The target was the protein archease from Thermoprotei: MKVKYRFLDHPADAFIEAYGDSLEELLENSALAMFDVMVDVSKVEPKVEREVEAKGFDLENLLYNWLEEWLFYYYSESLVFSRFKVEQIVKRNEEYTVKAKGWGEFFNPEKHEPEVEVKAATYCQMFIGKVNDKWIARFILDI

The starting design was a 73-residue helical minibinder: SAREELAELKARFVELKETSNAEELKEFAEEYVDAHGITPREISEAIEEYGRSDDFPGLAFAYILKRVLRERQ

Predicted complex (target, then binder):
């Protein structure tokens, strides 16, 4: 069983290190980690489907925009997600485009065991890259 | 000022959110962007300010505006 992500020590914000065997899996685990900051994702049923399209001019910009796509649904529709599937990643003229689906349900504080809210993704200490055939991302979320 | 104007429109948005569906909220945001010429920088600054003050309704407003502005590109 492989580890999907870990929370690193930070005095004020959530600092995440996420992993994947592919860029697709890394993005899925990064989004999952973000919601696990806010709720117990094991209590979130994958009932409601949403789609995203995220673009980036490099991998860091892509990761930032990817997290923001899901955070939009949290704030605009009160949705929390527990399952993700990246269906396609293309790079064209130096621009990445990711198309994906996510599944979750409307936030229910009596069910989902809320922790803290993520206010924004940041570029602080961000890293994303492939190391020895394993994808790794590190990022700080403003809480 | 532009900052004061944004705060007033945010208050109206929050009231609408309590009685409106997502499509109506998006339509309100589109009319605001068209009428007031809000910029990506102003939205980013609003997200930072609302985050510092734990203004979660303000964050919802700012994220919806950001999506609307992006769709117009």
């Amino acid at each position: 069983m492989k580890v999907k992500y870990r929370f690193l020590d930070h005095p004020a914000d959530a600092f995440i290190e996420a992993y994947g065997d592919s860029l697709e899996e890394l993005l899925e685990n990064s989004a999952l980690a973000m919601f696990d900051v806010m709720v117990d994702v094991s209590k979130v049923e994958p009932k409601v489907e949403r789609e995203v399209e995220a673009k980036g001019f490099d991998l860091e910009n892509l990761l930032y925009n990817w997290l923001e796509e899901w955070l939009f649904y949290y704030y605009s529709e009160s949705l929390v997600f527990s399952r993700f599937k990246v269906e396609q990643i293309v790079k064209r003229n130096e621009e990445y485009t990711v198309k994906a689906k996510g599944w979750g349900e409307f936030f229910n504080p009596e069910k989902h065991e809320p922790e803290v809210e993520v206010k924004a993704a940041t570029y602080c200490q961000m890293f994303i890259g492939k190391v020895n055939d394993k994808w790794i991302a590190r990022f700080i979320l403003d809480i | 000022s532009a900052r004061e104007e944004l705060a007033e429109l945010k208050a109206r948005f929050v009231e609408l959110k309590e009685t409106s569906n997502a499509e109506e909220l998006k339509e309100f945001a589109e009319e605001y962007v068209d009428a007031h010429g809000i910029t990506p920088r102003e939205i980013s600054e609003a997200i930072e300010e609302y985050g510092r003050s734990d203004d979660f309704p303000g964050l919802a407003f700012a994220y919806i505006l950001k999506r609307v502005l992006r769709e117009r590109q």

The site centred on a target helix carrying the acidic Glu68 and Glu69, the hydrophobic Leu71, Phe72 and Tyr75, and the polar Ser76, with Lys119 on a nearby strand. The binder met it mainly through helix 4, whose Phe56, Leu59, Ala60 and Tyr63 gathered around Tyr75 while Ile64 lay against Ser76. Further along, binder Lys66 formed a salt bridge with Glu68, and Arg67 and Arg70 paired with Glu69. Binder Gly51 and Asp54 made polar contacts with Lys119. All structures and outcomes here came from computational predictions, and none was measured.

The first mutant changed arginine 67 to lysine in helix 4, and was predicted to bind more weakly than the starting design, which served as the template (the best design so far). The arginine had both paired with target Glu69 and rested against Phe72, whereas the mutant could not be placed reliably on the target. Lysine kept the charge, so arginine's reach or flat guanidinium group probably mattered too.

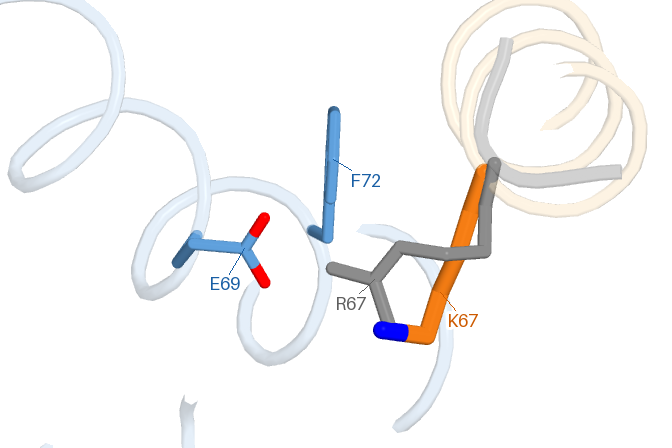
Arginine 67 to lysine is shown with the old side chain in gray, the new one in orange, and target Glu69 and Phe72 in blue. Here and below, any dashes link polar atoms that lie close in one sampled model; a bond that most other predictions lack is treated as absent in the text.

Changing alanine 60 to aspartate, also in helix 4, was computed to be very unfavorable. The alanine's methyl group had sat against target Tyr75. No dependable binding mode emerged, plausibly because a larger, charged group was costly to bury beside that ring.

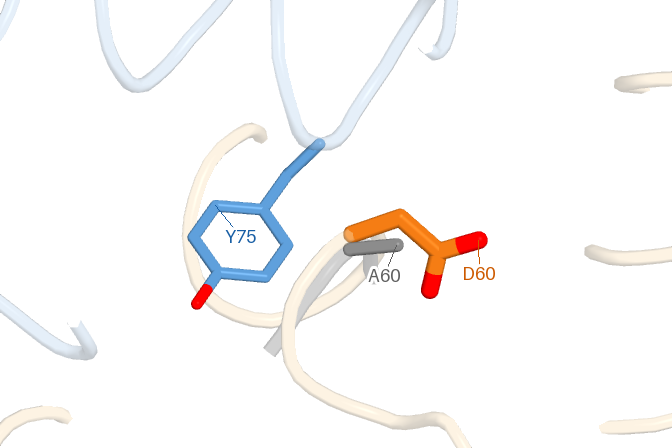
Alanine 60 to aspartate is shown beside target Tyr75.

With alanine 60 to valine and lysine 66 to phenylalanine together, the modelled interaction got much weaker. The binder's position became uncertain. A branched valine may have crowded target Tyr75, and phenylalanine could not keep the salt bridge to Glu68, but the two effects were not separated.

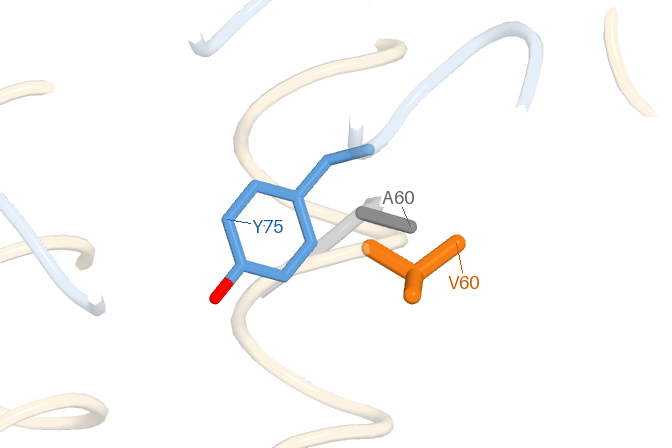
Alanine 60 to valine appears next to target Tyr75.

The change of glycine 51 to tryptophan, in helix 3, was computed to be highly favorable, and this mutant became the template. Glycine had offered a backbone hydrogen bond to target Lys119, whereas the broad indole lay against both Lys119 and Ala120. Contacts shifted elsewhere too. Binder Lys17 gained hydrogen bonds to the backbone of target Tyr75 and Ser76, and binder Ala22 met Phe72, while Phe56 left target Glu117 and Lys119, and Ile64 left Ser76. The gain may therefore have reflected a reseating of the binder as well as the ring's own contacts.

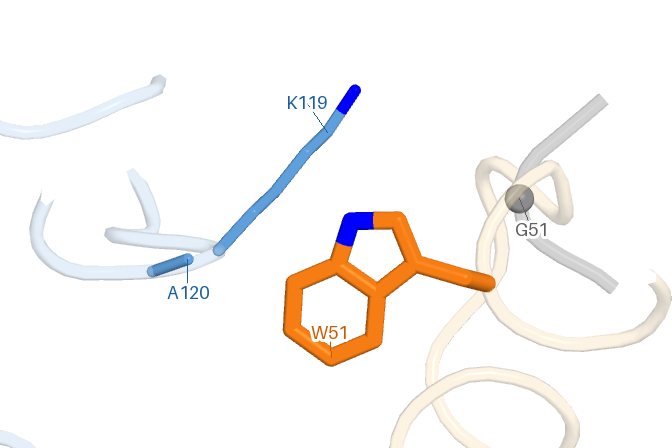
Glycine 51 to tryptophan is shown with target Lys119 and Ala120, the old binder overlaid on the new pose.

Shortening isoleucine 64 to valine in helix 4 gave a mutant that was far inferior by the score. In this template the isoleucine touched target Phe72, and with one carbon fewer the complex could not be modelled with confidence. Hydrophobic cover of Phe72 seemed to have little to spare in this background.

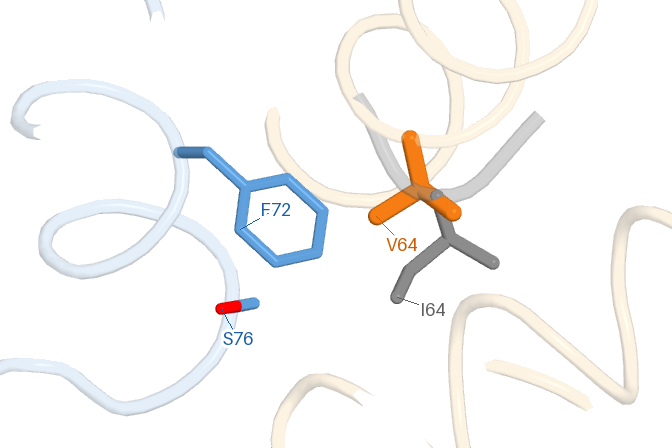
Isoleucine 64 to valine is drawn with target Phe72 and Ser76.

A mutant combining lysine 17 to tyrosine, in helix 1, with arginine 67 to serine was predicted to bind far more weakly. It found no well-defined position on the target. Tyrosine lacked the amino group suited to the backbone of target Tyr75 and Ser76, and serine was probably too short to reach Glu69 and Phe72. Either loss could have been responsible.

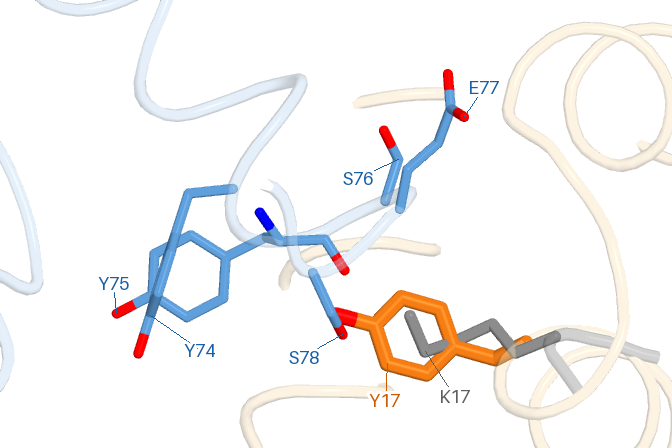
Lysine 17 to tyrosine is overlaid on the earlier pose, beside target residues Tyr74 through Ser78.

The modelled interaction got far weaker with asparagine 21 to tryptophan, alanine 60 to leucine, arginine 67 to glutamate and arginine 70 to histidine. The loop residue Asn21 had only grazed target Glu77, but Ala60 had met Tyr75 and both arginines had paired with Glu69. Repulsion between the new glutamate and Glu69 was a likely contributor, although simultaneous changes and an unreliable structure left the cause open.

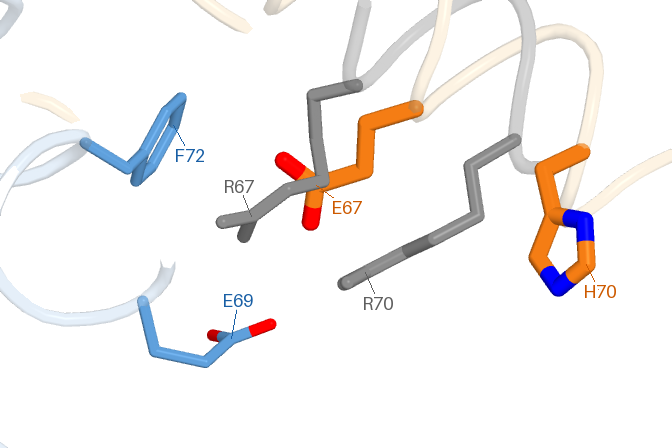
Arginine 67 to glutamate and arginine 70 to histidine are overlaid on the earlier pose, with target Glu69 and Phe72.

Lysine 26 to valine in helix 2, with glycine 58 to serine in helix 4, produced a mutant predicted to bind more tightly, and both changes entered the template. Lys26 had made no lasting contact, but valine settled against target Phe72. Position 58 stayed off the target, though replacing glycine may have steadied the helix. The new hydrophobic contact was the more visible explanation, but neither change was tested alone.

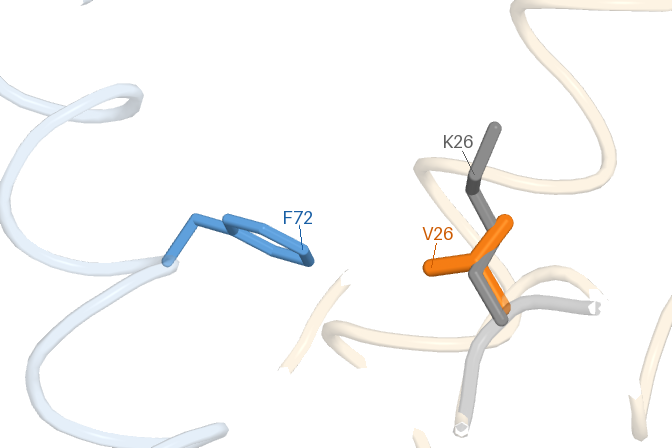
Lysine 26 to valine is shown with target Phe72.

Changing isoleucine 38 to leucine, in a loop, left the modelled interaction essentially unchanged, and the template was kept. Neither of these similar side chains engaged the target consistently.

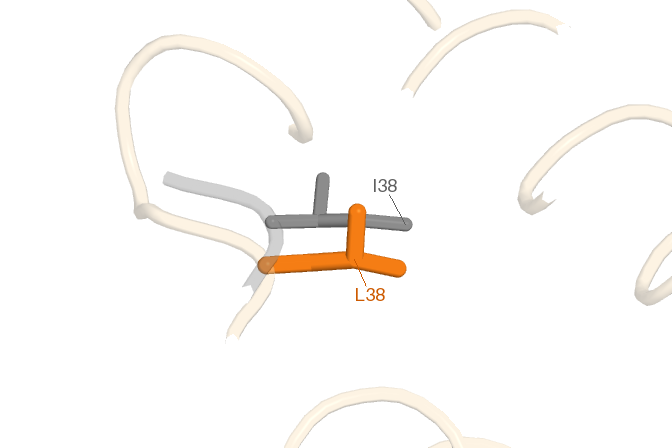
Isoleucine 38 to leucine is shown, with no target residue near enough to draw.

Arginine 3 to histidine, early in helix 1, was computed to be about neutral and was not carried forward. This position lay outside the interface before and after, so its charge apparently mattered little.

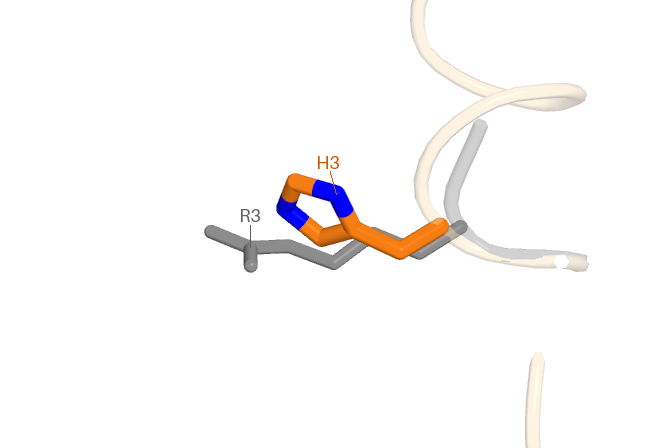
Arginine 3 to histidine appears with no target residue in range.

A mutant with glutamate 49 to tyrosine, in helix 3, and isoleucine 64 to valine was roughly level with the template by the score, and did not replace it. Position 49 made no persistent contact either way. Val64 only brushed target Phe72 and Ser76, while binder Leu25 gained a contact with Ser76. The valine that had been so costly earlier was now tolerated, perhaps because Val26 also covered Phe72, though compensation by Tyr49 or Ser58 was not excluded.

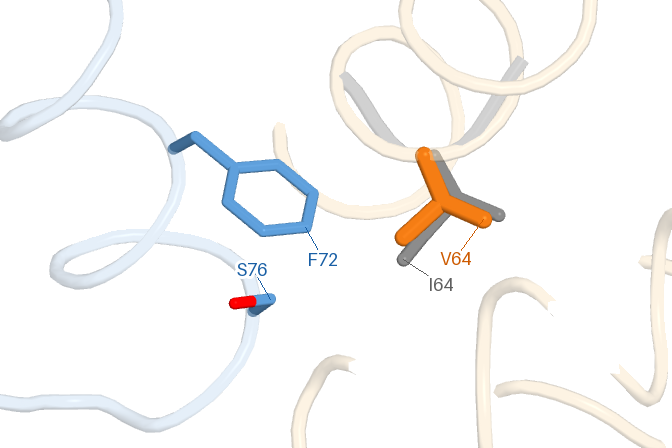
Isoleucine 64 to valine is seen beside target Phe72 and Ser76.

Four changes in helix 4, phenylalanine 56 to tyrosine, alanine 60 to serine, isoleucine 64 to histidine and arginine 67 to lysine, were together computed to be strongly unfavorable. No trustworthy complex resulted. The first three put polar groups where nonpolar ones had met target Tyr74, Tyr75 and Phe72, which probably suited that aromatic surface poorly. The fourth had already been unfavorable alone.

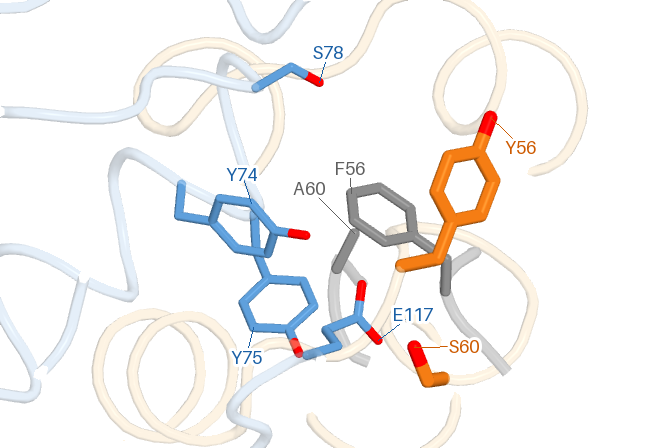
Phenylalanine 56 to tyrosine and alanine 60 to serine are overlaid on the earlier pose, with target Tyr74, Tyr75, Ser78 and Glu117.

The next mutant joined glutamate 30 to arginine and tyrosine 32 to glutamate, both in helix 2, with tryptophan 51 to glycine and isoleucine 64 to valine. It was superior by the score and became the template. The tryptophan's contacts with target Lys119 and Ala120 vanished, and binder Asp54 lost its close packing with Lys119 but kept the salt bridge. Val64 again skimmed Phe72 and Ser76 as binder Leu25 reached Ser76, while positions 30 and 32 had no regular target partner. These contacts did not explain the improvement.

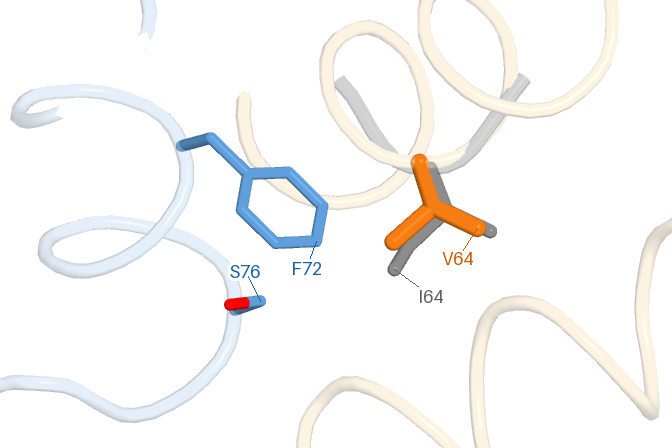
Isoleucine 64 to valine is pictured with target Phe72 and Ser76.

With lysine 17 to serine and tyrosine 63 to tryptophan, the modelled interaction got weaker. Serine gave up the hydrogen bonds to the backbone of target Tyr75 and Ser76. Tryptophan preserved the tyrosine's packing against Glu68, Leu71, Phe72 and Tyr75 and its bond to the Lys119 backbone, but not its hydrogen bond to Glu68. Lost polar contacts at either position could have accounted for the decline.

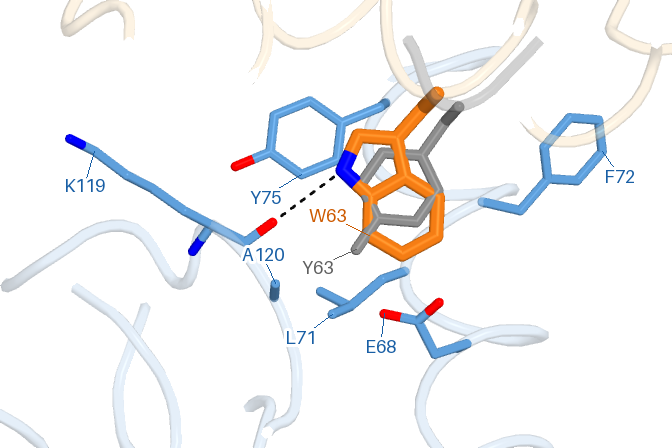
Tyrosine 63 to tryptophan is shown among target Glu68, Leu71, Phe72, Tyr75, Lys119 and Ala120.

A mutant carrying asparagine 21 to leucine, serine 53 to lysine and aspartate 54 to glutamate in the loops, plus leucine 59 to glutamine in helix 4, was predicted to bind more weakly. Position 21 remained peripheral. Glu54 kept the salt bridge to target Lys119, but Lys53 lost a faint contact with that residue, and Gln59 left it while still touching Tyr75. Binder Lys17 traded its bond to the Ser76 backbone for one to Ser78. Poorer hydrophobic packing at position 59 was one plausible cause among several.

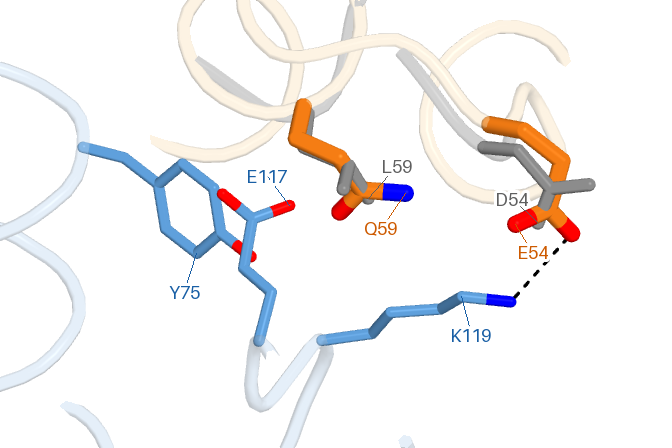
Leucine 59 to glutamine and aspartate 54 to glutamate are drawn with target Tyr75, Glu117 and Lys119.

Pairing alanine 60 to leucine with arginine 70 to leucine proved far inferior by the score. Leu70 lost the salt bridge and scarcely reached target Glu69. Leu60 touched Ser76 as well as Tyr75, but binder Lys17 lost its hold on both and bonded to Ser78 instead. The bulkier residue may have displaced the lysine, though its share of the penalty was unknown.

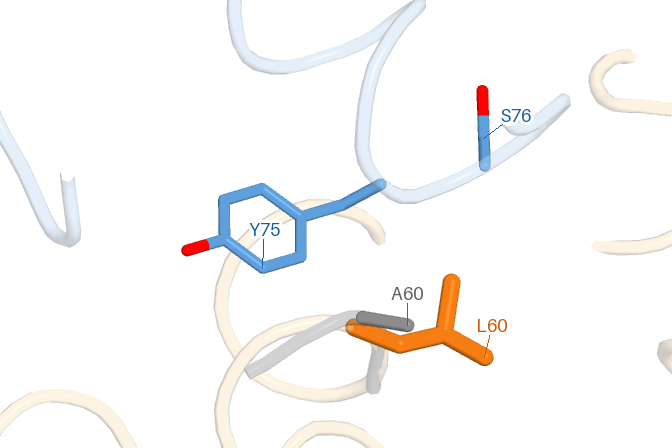
Alanine 60 to leucine is shown with target Tyr75 and Ser76.

The best design carried lysine 26 to valine, glutamate 30 to arginine, tyrosine 32 to glutamate, glycine 58 to serine and isoleucine 64 to valine, with glycine restored at position 51. Its interface was modelled with confidence, and it was predicted to bind far more tightly than the starting design.

Its sequence was: SAREELAELKARFVELKETSNAEELVEFAREEVDAHGITPREISEAIEEYGRSDDFPSLAFAYVLKRVLRERQ

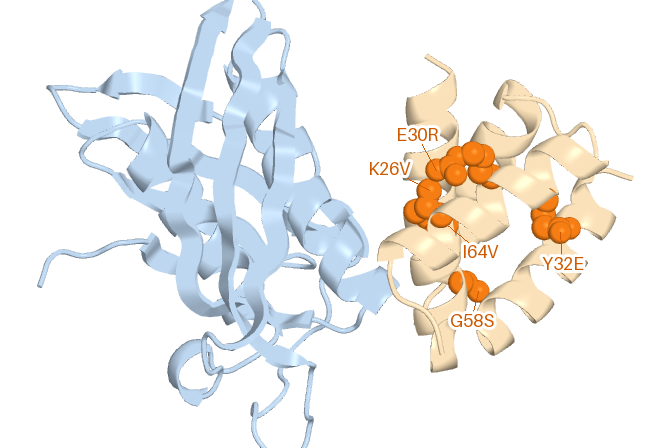
The whole final complex is shown with the target in pale blue, the binder in pale orange, and side chains that differ from the start as orange spheres.

Overall, the predictions favored a binder that covered target Phe72 and Tyr75 with hydrophobic side chains and set polar contacts around them. Helix 4 carried most of the interface, with nonpolar Phe56 and Leu59, a small Ala60, and an aromatic Tyr63 that also made hydrogen bonds. Small or aliphatic residues at binder positions 22, 25 and 26 extended this surface. Around it, Lys17 held the target backbone, Asp54 paired with target Lys119, and Lys66, Arg67 and Arg70 matched target Glu68 and Glu69. Tryptophan at 51 and isoleucine at 64 helped in an early background but were dispensable later. The predictions argued against replacing Arg67, even with lysine, and against aspartate at 60. On the less direct evidence of combined changes, they also disfavored bulk at 60, polar substitutions in the hydrophobic patch, and the loss of Lys17 or the salt bridges.